Client: A methionine sits among leucines and arginines on one face of my target, a bacterial PIN domain nuclease. What does that surface want from a 93-residue minibinder?

Target: MLLDSNIFIYAVLPQNDKLRNWLSKQDIAASDITRLEVLGYHQLNESDLELFQRLFAMCRIYPVTLSTIESAIQLRRQKKMTLGDSIIAATALENKESLATRNAKDFAWINGLKVIDPFTHV

Starting binder: RSFFSWFLQLTAYYAEEIKEAAGKGSEAVEKLIKAFEEAAKKAVKRLAKAAEEEEDEDEDEEEEYSEEELEEFASFFLNLFRKYAERLLAENQ

A model of the two together, with the target as the first chain:
Amino acid sequence: MLLDSNIFIYAVLPQNDKLRNWLSKQDIAASDITRLEVLGYHQLNESDLELFQRLFAMCRIYPVTLSTIESAIQLRRQKKMTLGDSIIAATALENKESLATRNAKDFAWINGLKVIDPFTHV
Amino acid sequence: RSFFSWFLQLTAYYAEEIKEAAGKGSEAVEKLIKAFEEAAKKAVKRLAKAAEEEEDEDEDEEEEYSEEELEEFASFFLNLFRKYAERLLAENQ
Repeated sequence: MLLDSNIFIYAVLPQNDKLRNWLSKQDIAASDITRLEVLGYHQLNESDLELFQRLFAMCRIYPVTLSTIESAIQLRRQKKMTLGDSIIAATALENKESLATRNAKDFAWINGLKVIDPFTHV
Repeated sequence: RSFFSWFLQLTAYYAEEIKEAAGKGSEAVEKLIKAFEEAAKKAVKRLAKAAEEEEDEDEDEEEEYSEEELEEFASFFLNLFRKYAERLLAENQ
């Protein structure tokens, strides 16, 4: 299951224990673009930086390859998408991963992509 | 020191050890997963007991966690570690 950046951020908040319990039953993964979004955030303090670095070190990480970029190009030609959303969706399709996001409607139009809102299970 | 700082140190130690264990096979991996699980469980009990003794410590701006919350965070990290270990073991086959 490929998580977007927001799901990683929510997963470490103290109040989201039910989200963590549900996630712990999944085989979680991330794109390198998600690592960029989370670890590259300019207001991330040092302790949170270390926390996310350790979380990502234990996750399956999918690189952004030339194939990923070609797939993301095709998605963006069909509908307005951010660069990050197109890369995450392309990554999920290429690797046959479900996409976990709170913005399921932004991805629901993509054929062959299973989209899950983890908060429907909390 | 906070729960996250302690768990980050513990996780770093076992993350290095599991790489070698994966090269030795599933039996070595299983032993190491069990060792991490036991270390995490012991640490949760120690941290929860320290919190009960309590409010002598300056409360950092970091949140104080109940034993249940600490157990839940530990379970989350352990499941991530197990998934990581299984992936490393598969890569060495």

Consultant: Every structure and binding change here is a computed prediction, with nothing measured. We compare each variant with the parent, meaning the best design so far.

Client: The starting binder has no reliable placement, so its F4 and F76 have no assignable contacts. Does F4I+F76W show enhanced predicted affinity?

Consultant: Yes, enhanced in the prediction, and it becomes the parent. W76, on binder helix 3, rests against target A11, R20 and L55 and hydrogen-bonds to the R20 backbone. I4, on helix 1, makes no lasting contact. Tryptophan's larger ring and NH donor are the likelier cause, though the changes come together.

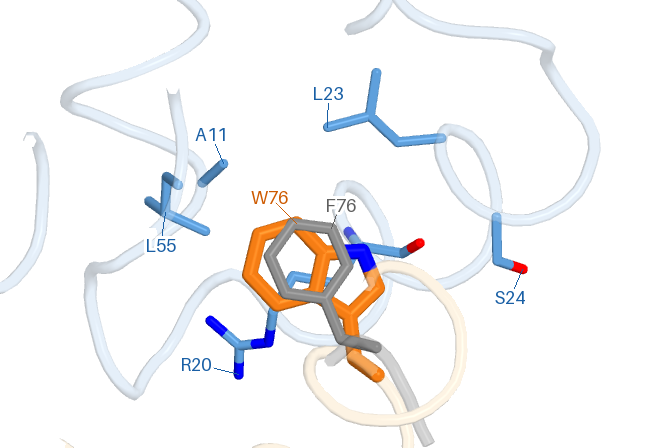
F76W is shown near target A11, R20, L23, S24 and L55, with the old side chain gray, the new one orange and target residues blue. Throughout, dashed lines are the polar contacts of just the one model drawn; only those that persist from model to model count as bonds in the text.

Client: Binder L8 lies against target E50, L51 and R54, and binder F73 against V12 and R20. Would L8K+F73Y be expected to raise or lower binding?

Consultant: Lower it, most likely, and by a lot. The binder has no dependable position anymore. Lysine puts a positive charge near target L51 and R54, while tyrosine adds a hydroxyl to accommodate; either could be responsible.

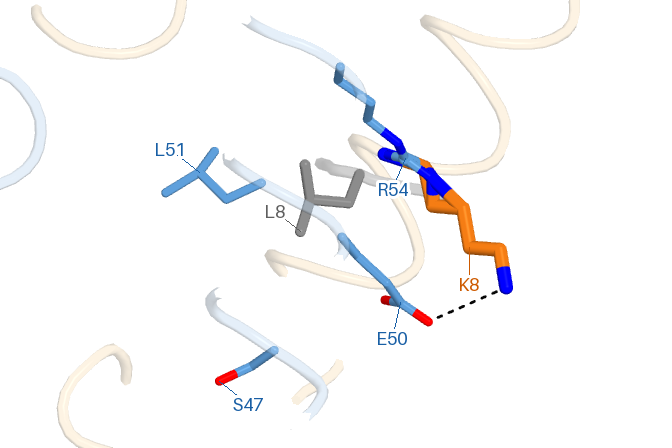
L8K is shown with target S47, E50, L51 and R54.

Client: Binder K83, on helix 3, hydrogen-bonds to the target backbone at S24 and Q26. What is the expected outcome of F73M+K83N?

Consultant: Likely much impaired relative to the parent, with no trustworthy contacts to read. Asparagine may be too short to reach those backbone oxygens, but losing the F73 ring could also contribute.

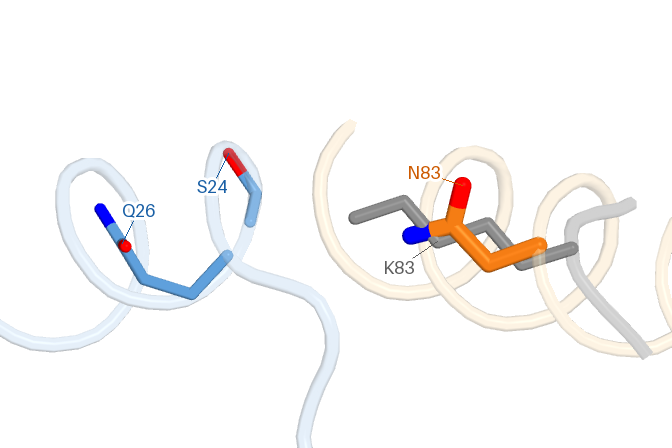
K83N is shown with target S24 and Q26.

Client: Binder T11 meets target R54, and binder Y84 meets the methionine, M58. Does T11Y+Y84R enhance predicted affinity?

Consultant: No, it is sharply diminished, and the modelled placement becomes uncertain. Tyrosine may crowd a spot that fits threonine, or arginine may cover the nonpolar methionine poorly.

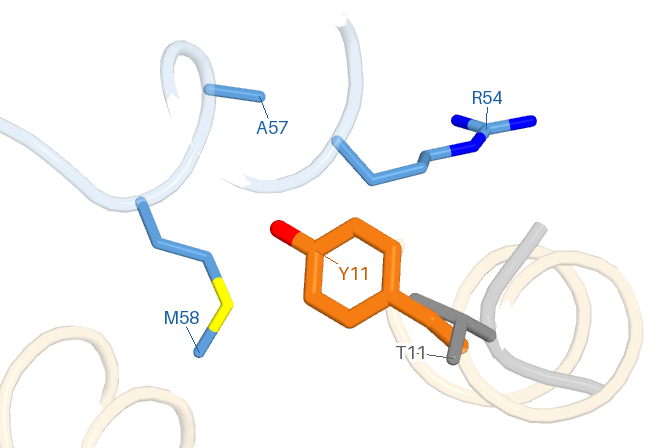
T11Y is shown with target R54, A57 and M58.

Client: Binder R87, on helix 3, hydrogen-bonds to the backbone of target C59 and leans on R60. Should R87Q raise or lower binding?

Consultant: Lower it greatly, the prediction says, leaving no convincing arrangement. This single change shows that R87 matters. Despite the like charge on target R60, arginine's reach and hydrogen-bond donors probably suit this loop better than the shorter glutamine.

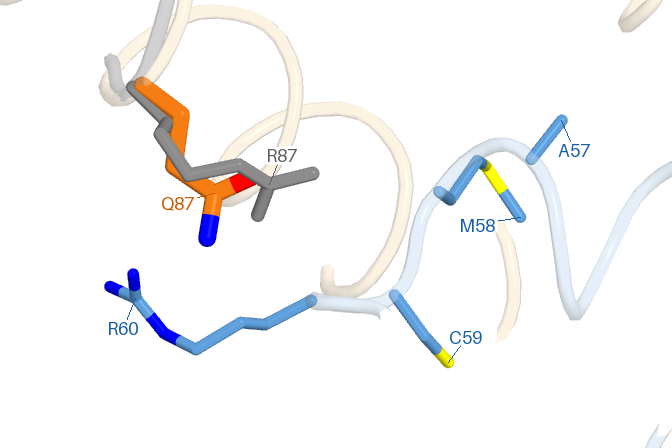
R87Q is laid onto the parent's pose beside target A57, M58, C59 and R60.

Client: Binder F77 sits against target L55 and M58, while E63, in a binder loop, has no steady partner. What do you expect from E63Q+F77L?

Consultant: Binding is likely much impaired, and the binder finds no clear seat. I suspect leucine fills the hydrophobic patch less fully than phenylalanine, though E63Q cannot be excluded.

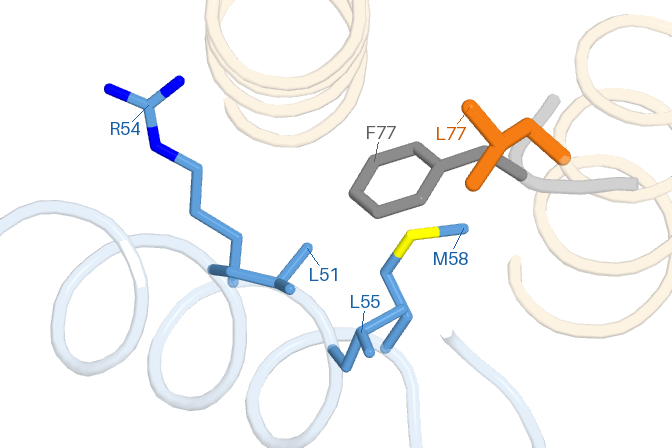
F77L is shown with target L51, R54, L55 and M58.

Client: L8F+R87L alters the binder's contacts with the target helix around L51 and the loop at C59. Is predicted affinity enhanced?

Consultant: No, heavily diminished, with no reliable complex predicted. Leucine cannot make arginine's side-chain hydrogen bond, which may be explanation enough. That leaves the effect of phenylalanine at position 8 unknown.

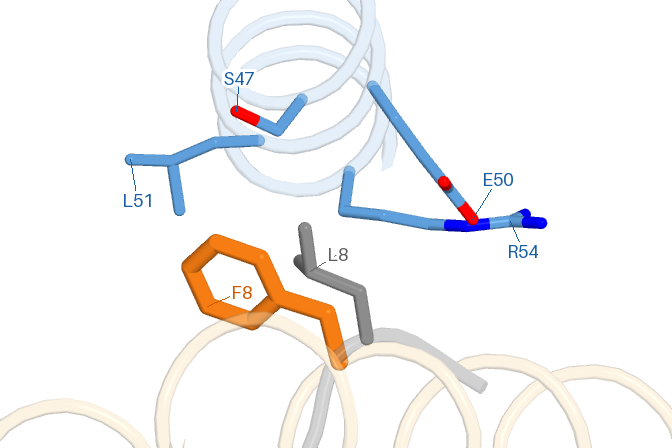
L8F is laid onto the parent's pose beside target S47, E50, L51 and R54.

Client: At those same contacts, would L8A+R87M be expected to raise or lower binding?

Consultant: Lower it, most likely, though less severely than the previous pair. Placement is again uncertain. Alanine gives up nonpolar surface, and methionine keeps some of arginine's length without its donors, but their effects cannot be separated.

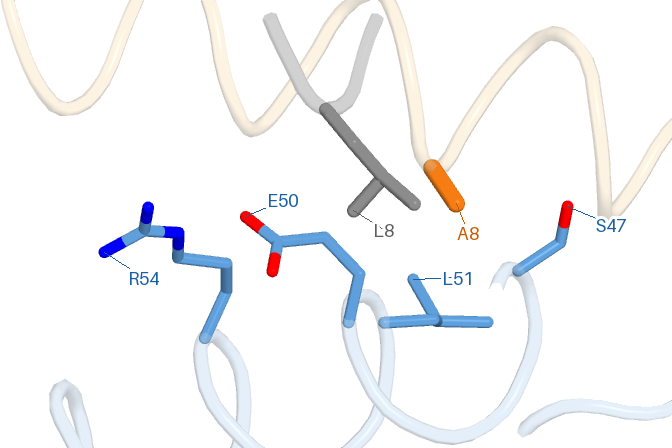
L8A is shown with target S47, E50, L51 and R54.

Client: Back to binder F73, against target V12 and R20, and binder K83, bonded to S24 and Q26. What is the outlook for F73E+K83P?

Consultant: Predicted binding is badly impaired, and no definite interface emerges. Proline removes lysine's amino group and may kink helix 3, while glutamate brings charge beside a target valine. Both are plausible costs.

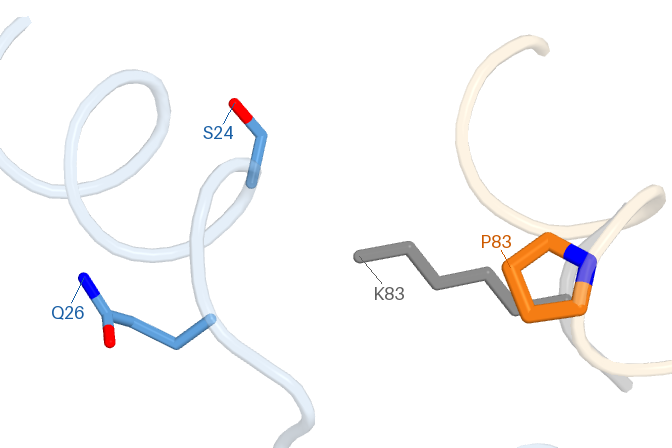
K83P is laid onto the parent's pose beside target S24 and Q26.

Client: Binder K83 and R87 both hold target backbone. Does K83Q+R87F show enhanced predicted affinity?

Consultant: No, strongly diminished, and the computed docking is unsettled. Phenylalanine offers a flat face but no side-chain donor, consistent with a need for hydrogen bonding at 87. The share owed to K83Q is unclear.

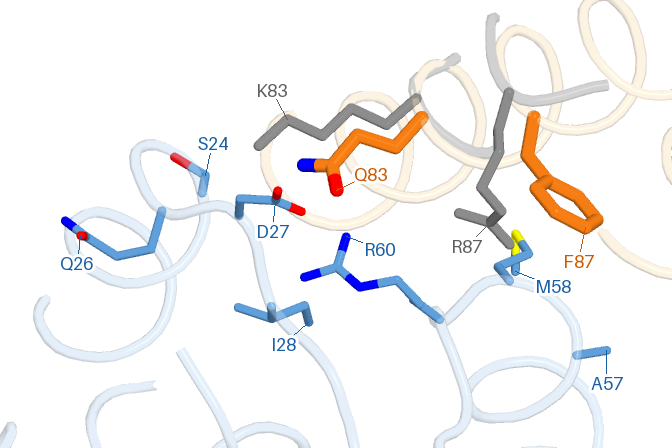
K83Q+R87F is shown with target S24, Q26, D27, I28, A57, M58 and R60.

Client: Binder E69, on helix 3, has no persistent target contact. Would E69Q raise or lower predicted binding?

Consultant: Raise it, most likely, so E69Q joins the parent. Q69 only grazes target P14, but binder Y65 gains a hydrogen bond to the backbone of target V12, and binder E72 now meets target R20. Removing a charge from this acidic stretch may let it settle closer.

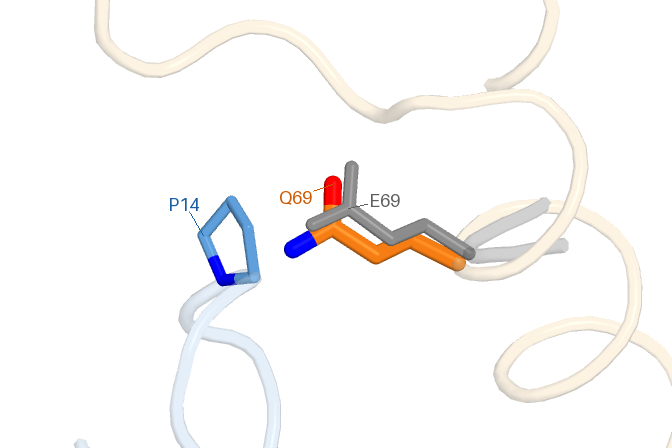
E69Q is shown with target P14.

Client: On binder helix 1, A12 and A15 just brush target R54. What is the expected outcome of A12G+A15I?

Consultant: Likely improved by a wide margin, and both changes carry forward. G12 still only brushes R54, whereas I15 nestles against target R54, A57 and M58. The backbone of binder L8 gains a hydrogen bond to R54, and binder T11 and F77 reach target M58 and L51 respectively, although the Y65 bond is lost. Isoleucine probably fills space that alanine leaves empty, but glycine may also help the helix approach.

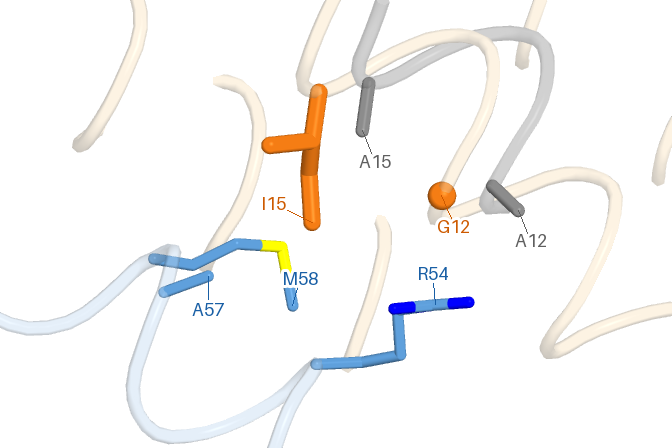
A12G+A15I is shown with target R54, A57 and M58.

Client: Binder F77 now touches target L51, L55 and M58. Does F77K enhance predicted affinity?

Consultant: No, it is greatly diminished, with no credible placement predicted. This change stands alone, and the likely problem is burying a charge among nonpolar side chains while removing the ring that covers them.

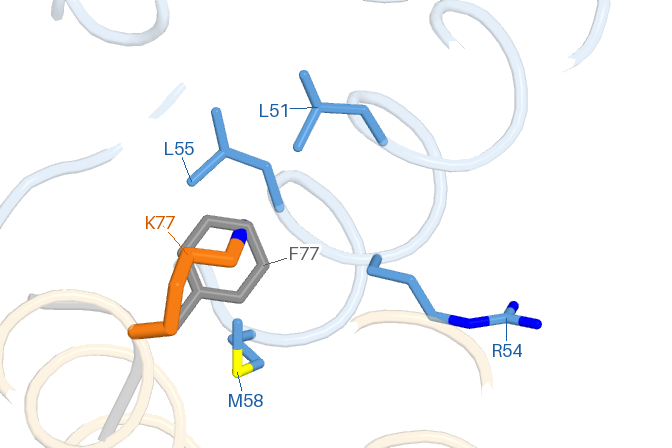
F77K is laid onto the parent's pose beside target L51, R54, L55 and M58.

Client: Binder E72 lies against target D17 and forms a salt bridge with R20; binder F73 contacts V12, R20 and L51. Would E72S+F73L be expected to raise or lower binding?

Consultant: Raise it, most likely, making this the parent. S72 stays against D17 and hydrogen-bonds to R20, while L73 only skims R20 and L51. Binder Q69, W76 and N79 gain packing with target P14, L23 and S24 respectively, though W76 loses its hydrogen bond. Smaller side chains may seat helix 3 more closely, and serine may relieve repulsion from D17, but neither change is isolated.

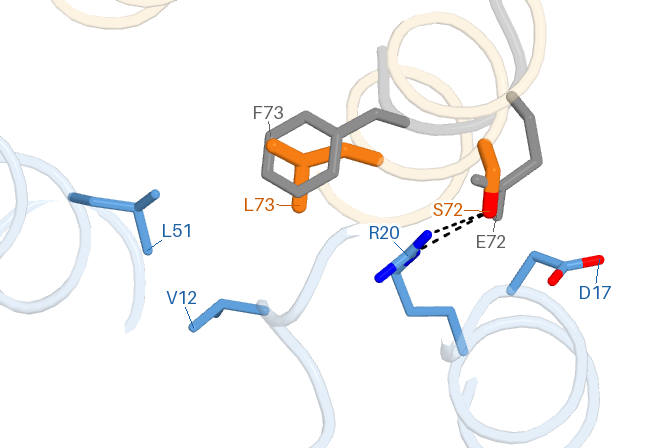
E72S+F73L is shown with target V12, D17, R20 and L51.

Client: Binder L80 rests on target I28 and M58. What is the expected outcome of L80I?

Consultant: Likely impaired, so leucine stays. I80 keeps the same partners, but binder K83 loses its bonds to target S24 and Q26. Isoleucine branches nearer the backbone, which may nudge the next helical turn out of position.

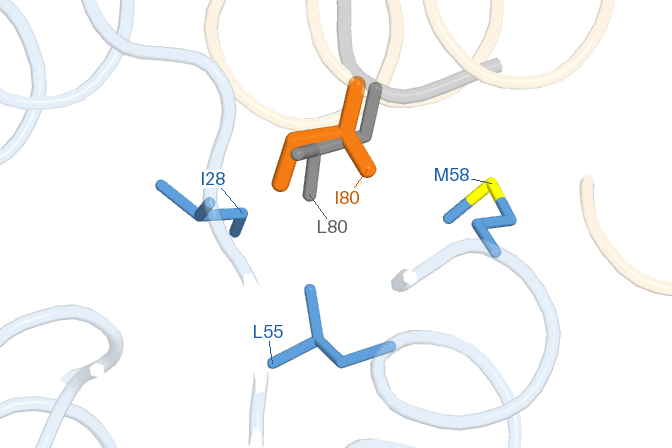
L80I is shown with target I28, L55 and M58.

Client: Binder E20, on helix 1, has no stable contact, and E64, in the binder's loop, grazes target P14. Does E20A+E64G enhance predicted affinity?

Consultant: No, it is predicted to be comparable, and the parent stands. A20 remains uninvolved and G64 still grazes P14, so these side chains probably contribute little.

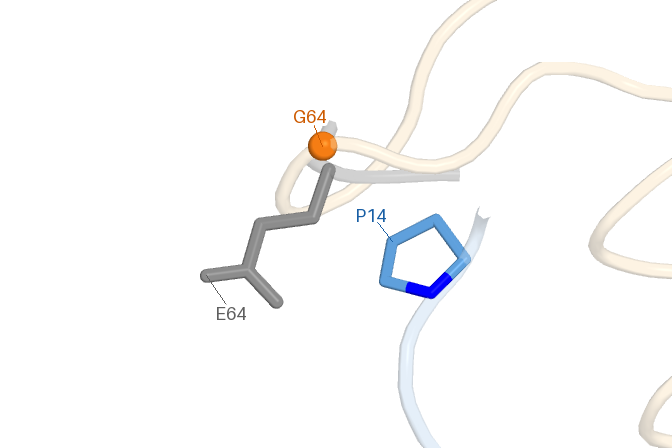
E64G is shown with target P14.

Client: Which design comes out best overall?

Consultant: The one carrying F4I+A12G+A15I+E69Q+E72S+F73L+F76W. Its predicted binding is far better than the start's, with a confidently modelled interface in which binder Y65 again bonds to the backbone of target V12.

Final binder: RSFISWFLQLTGYYIEEIKEAAGKGSEAVEKLIKAFEEAAKKAVKRLAKAAEEEEDEDEDEEEEYSEEQLESLASWFLNLFRKYAERLLAENQ

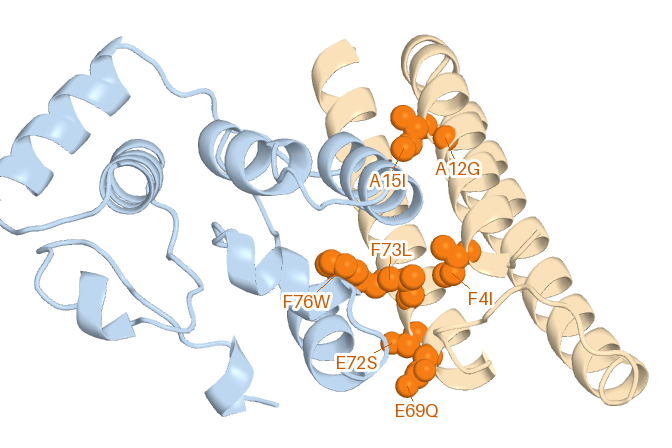
The whole final complex is shown with the target pale blue, the binder pale orange and side chains that differ from the start as orange spheres.

Client: So what does this target want from a binder?

Consultant: The predictions favor hydrophobic cover around target M58, supplied by binder I15, F77, L80, F81 and Y84. Beside that, they favor tryptophan at 76, spanning target A11, R20, L23, S24 and L55, with binder L8 and T11 lying along target R54.

At the edges, they favor long hydrogen-bond donors, binder K83 and R87, reaching target backbone, and neutral polar residues at 69 and 72, near target P14 and D17. Position 73 need not be aromatic, at least alongside S72. The evidence is cleanest at 69, 77, 80 and 87, where single changes separate the effects.

They argue against a positive charge at 77, isoleucine at 80, and giving up the arginine at 87. Less certainly, because these come paired with other changes, they also discourage shrinking F77 or replacing L8 or K83.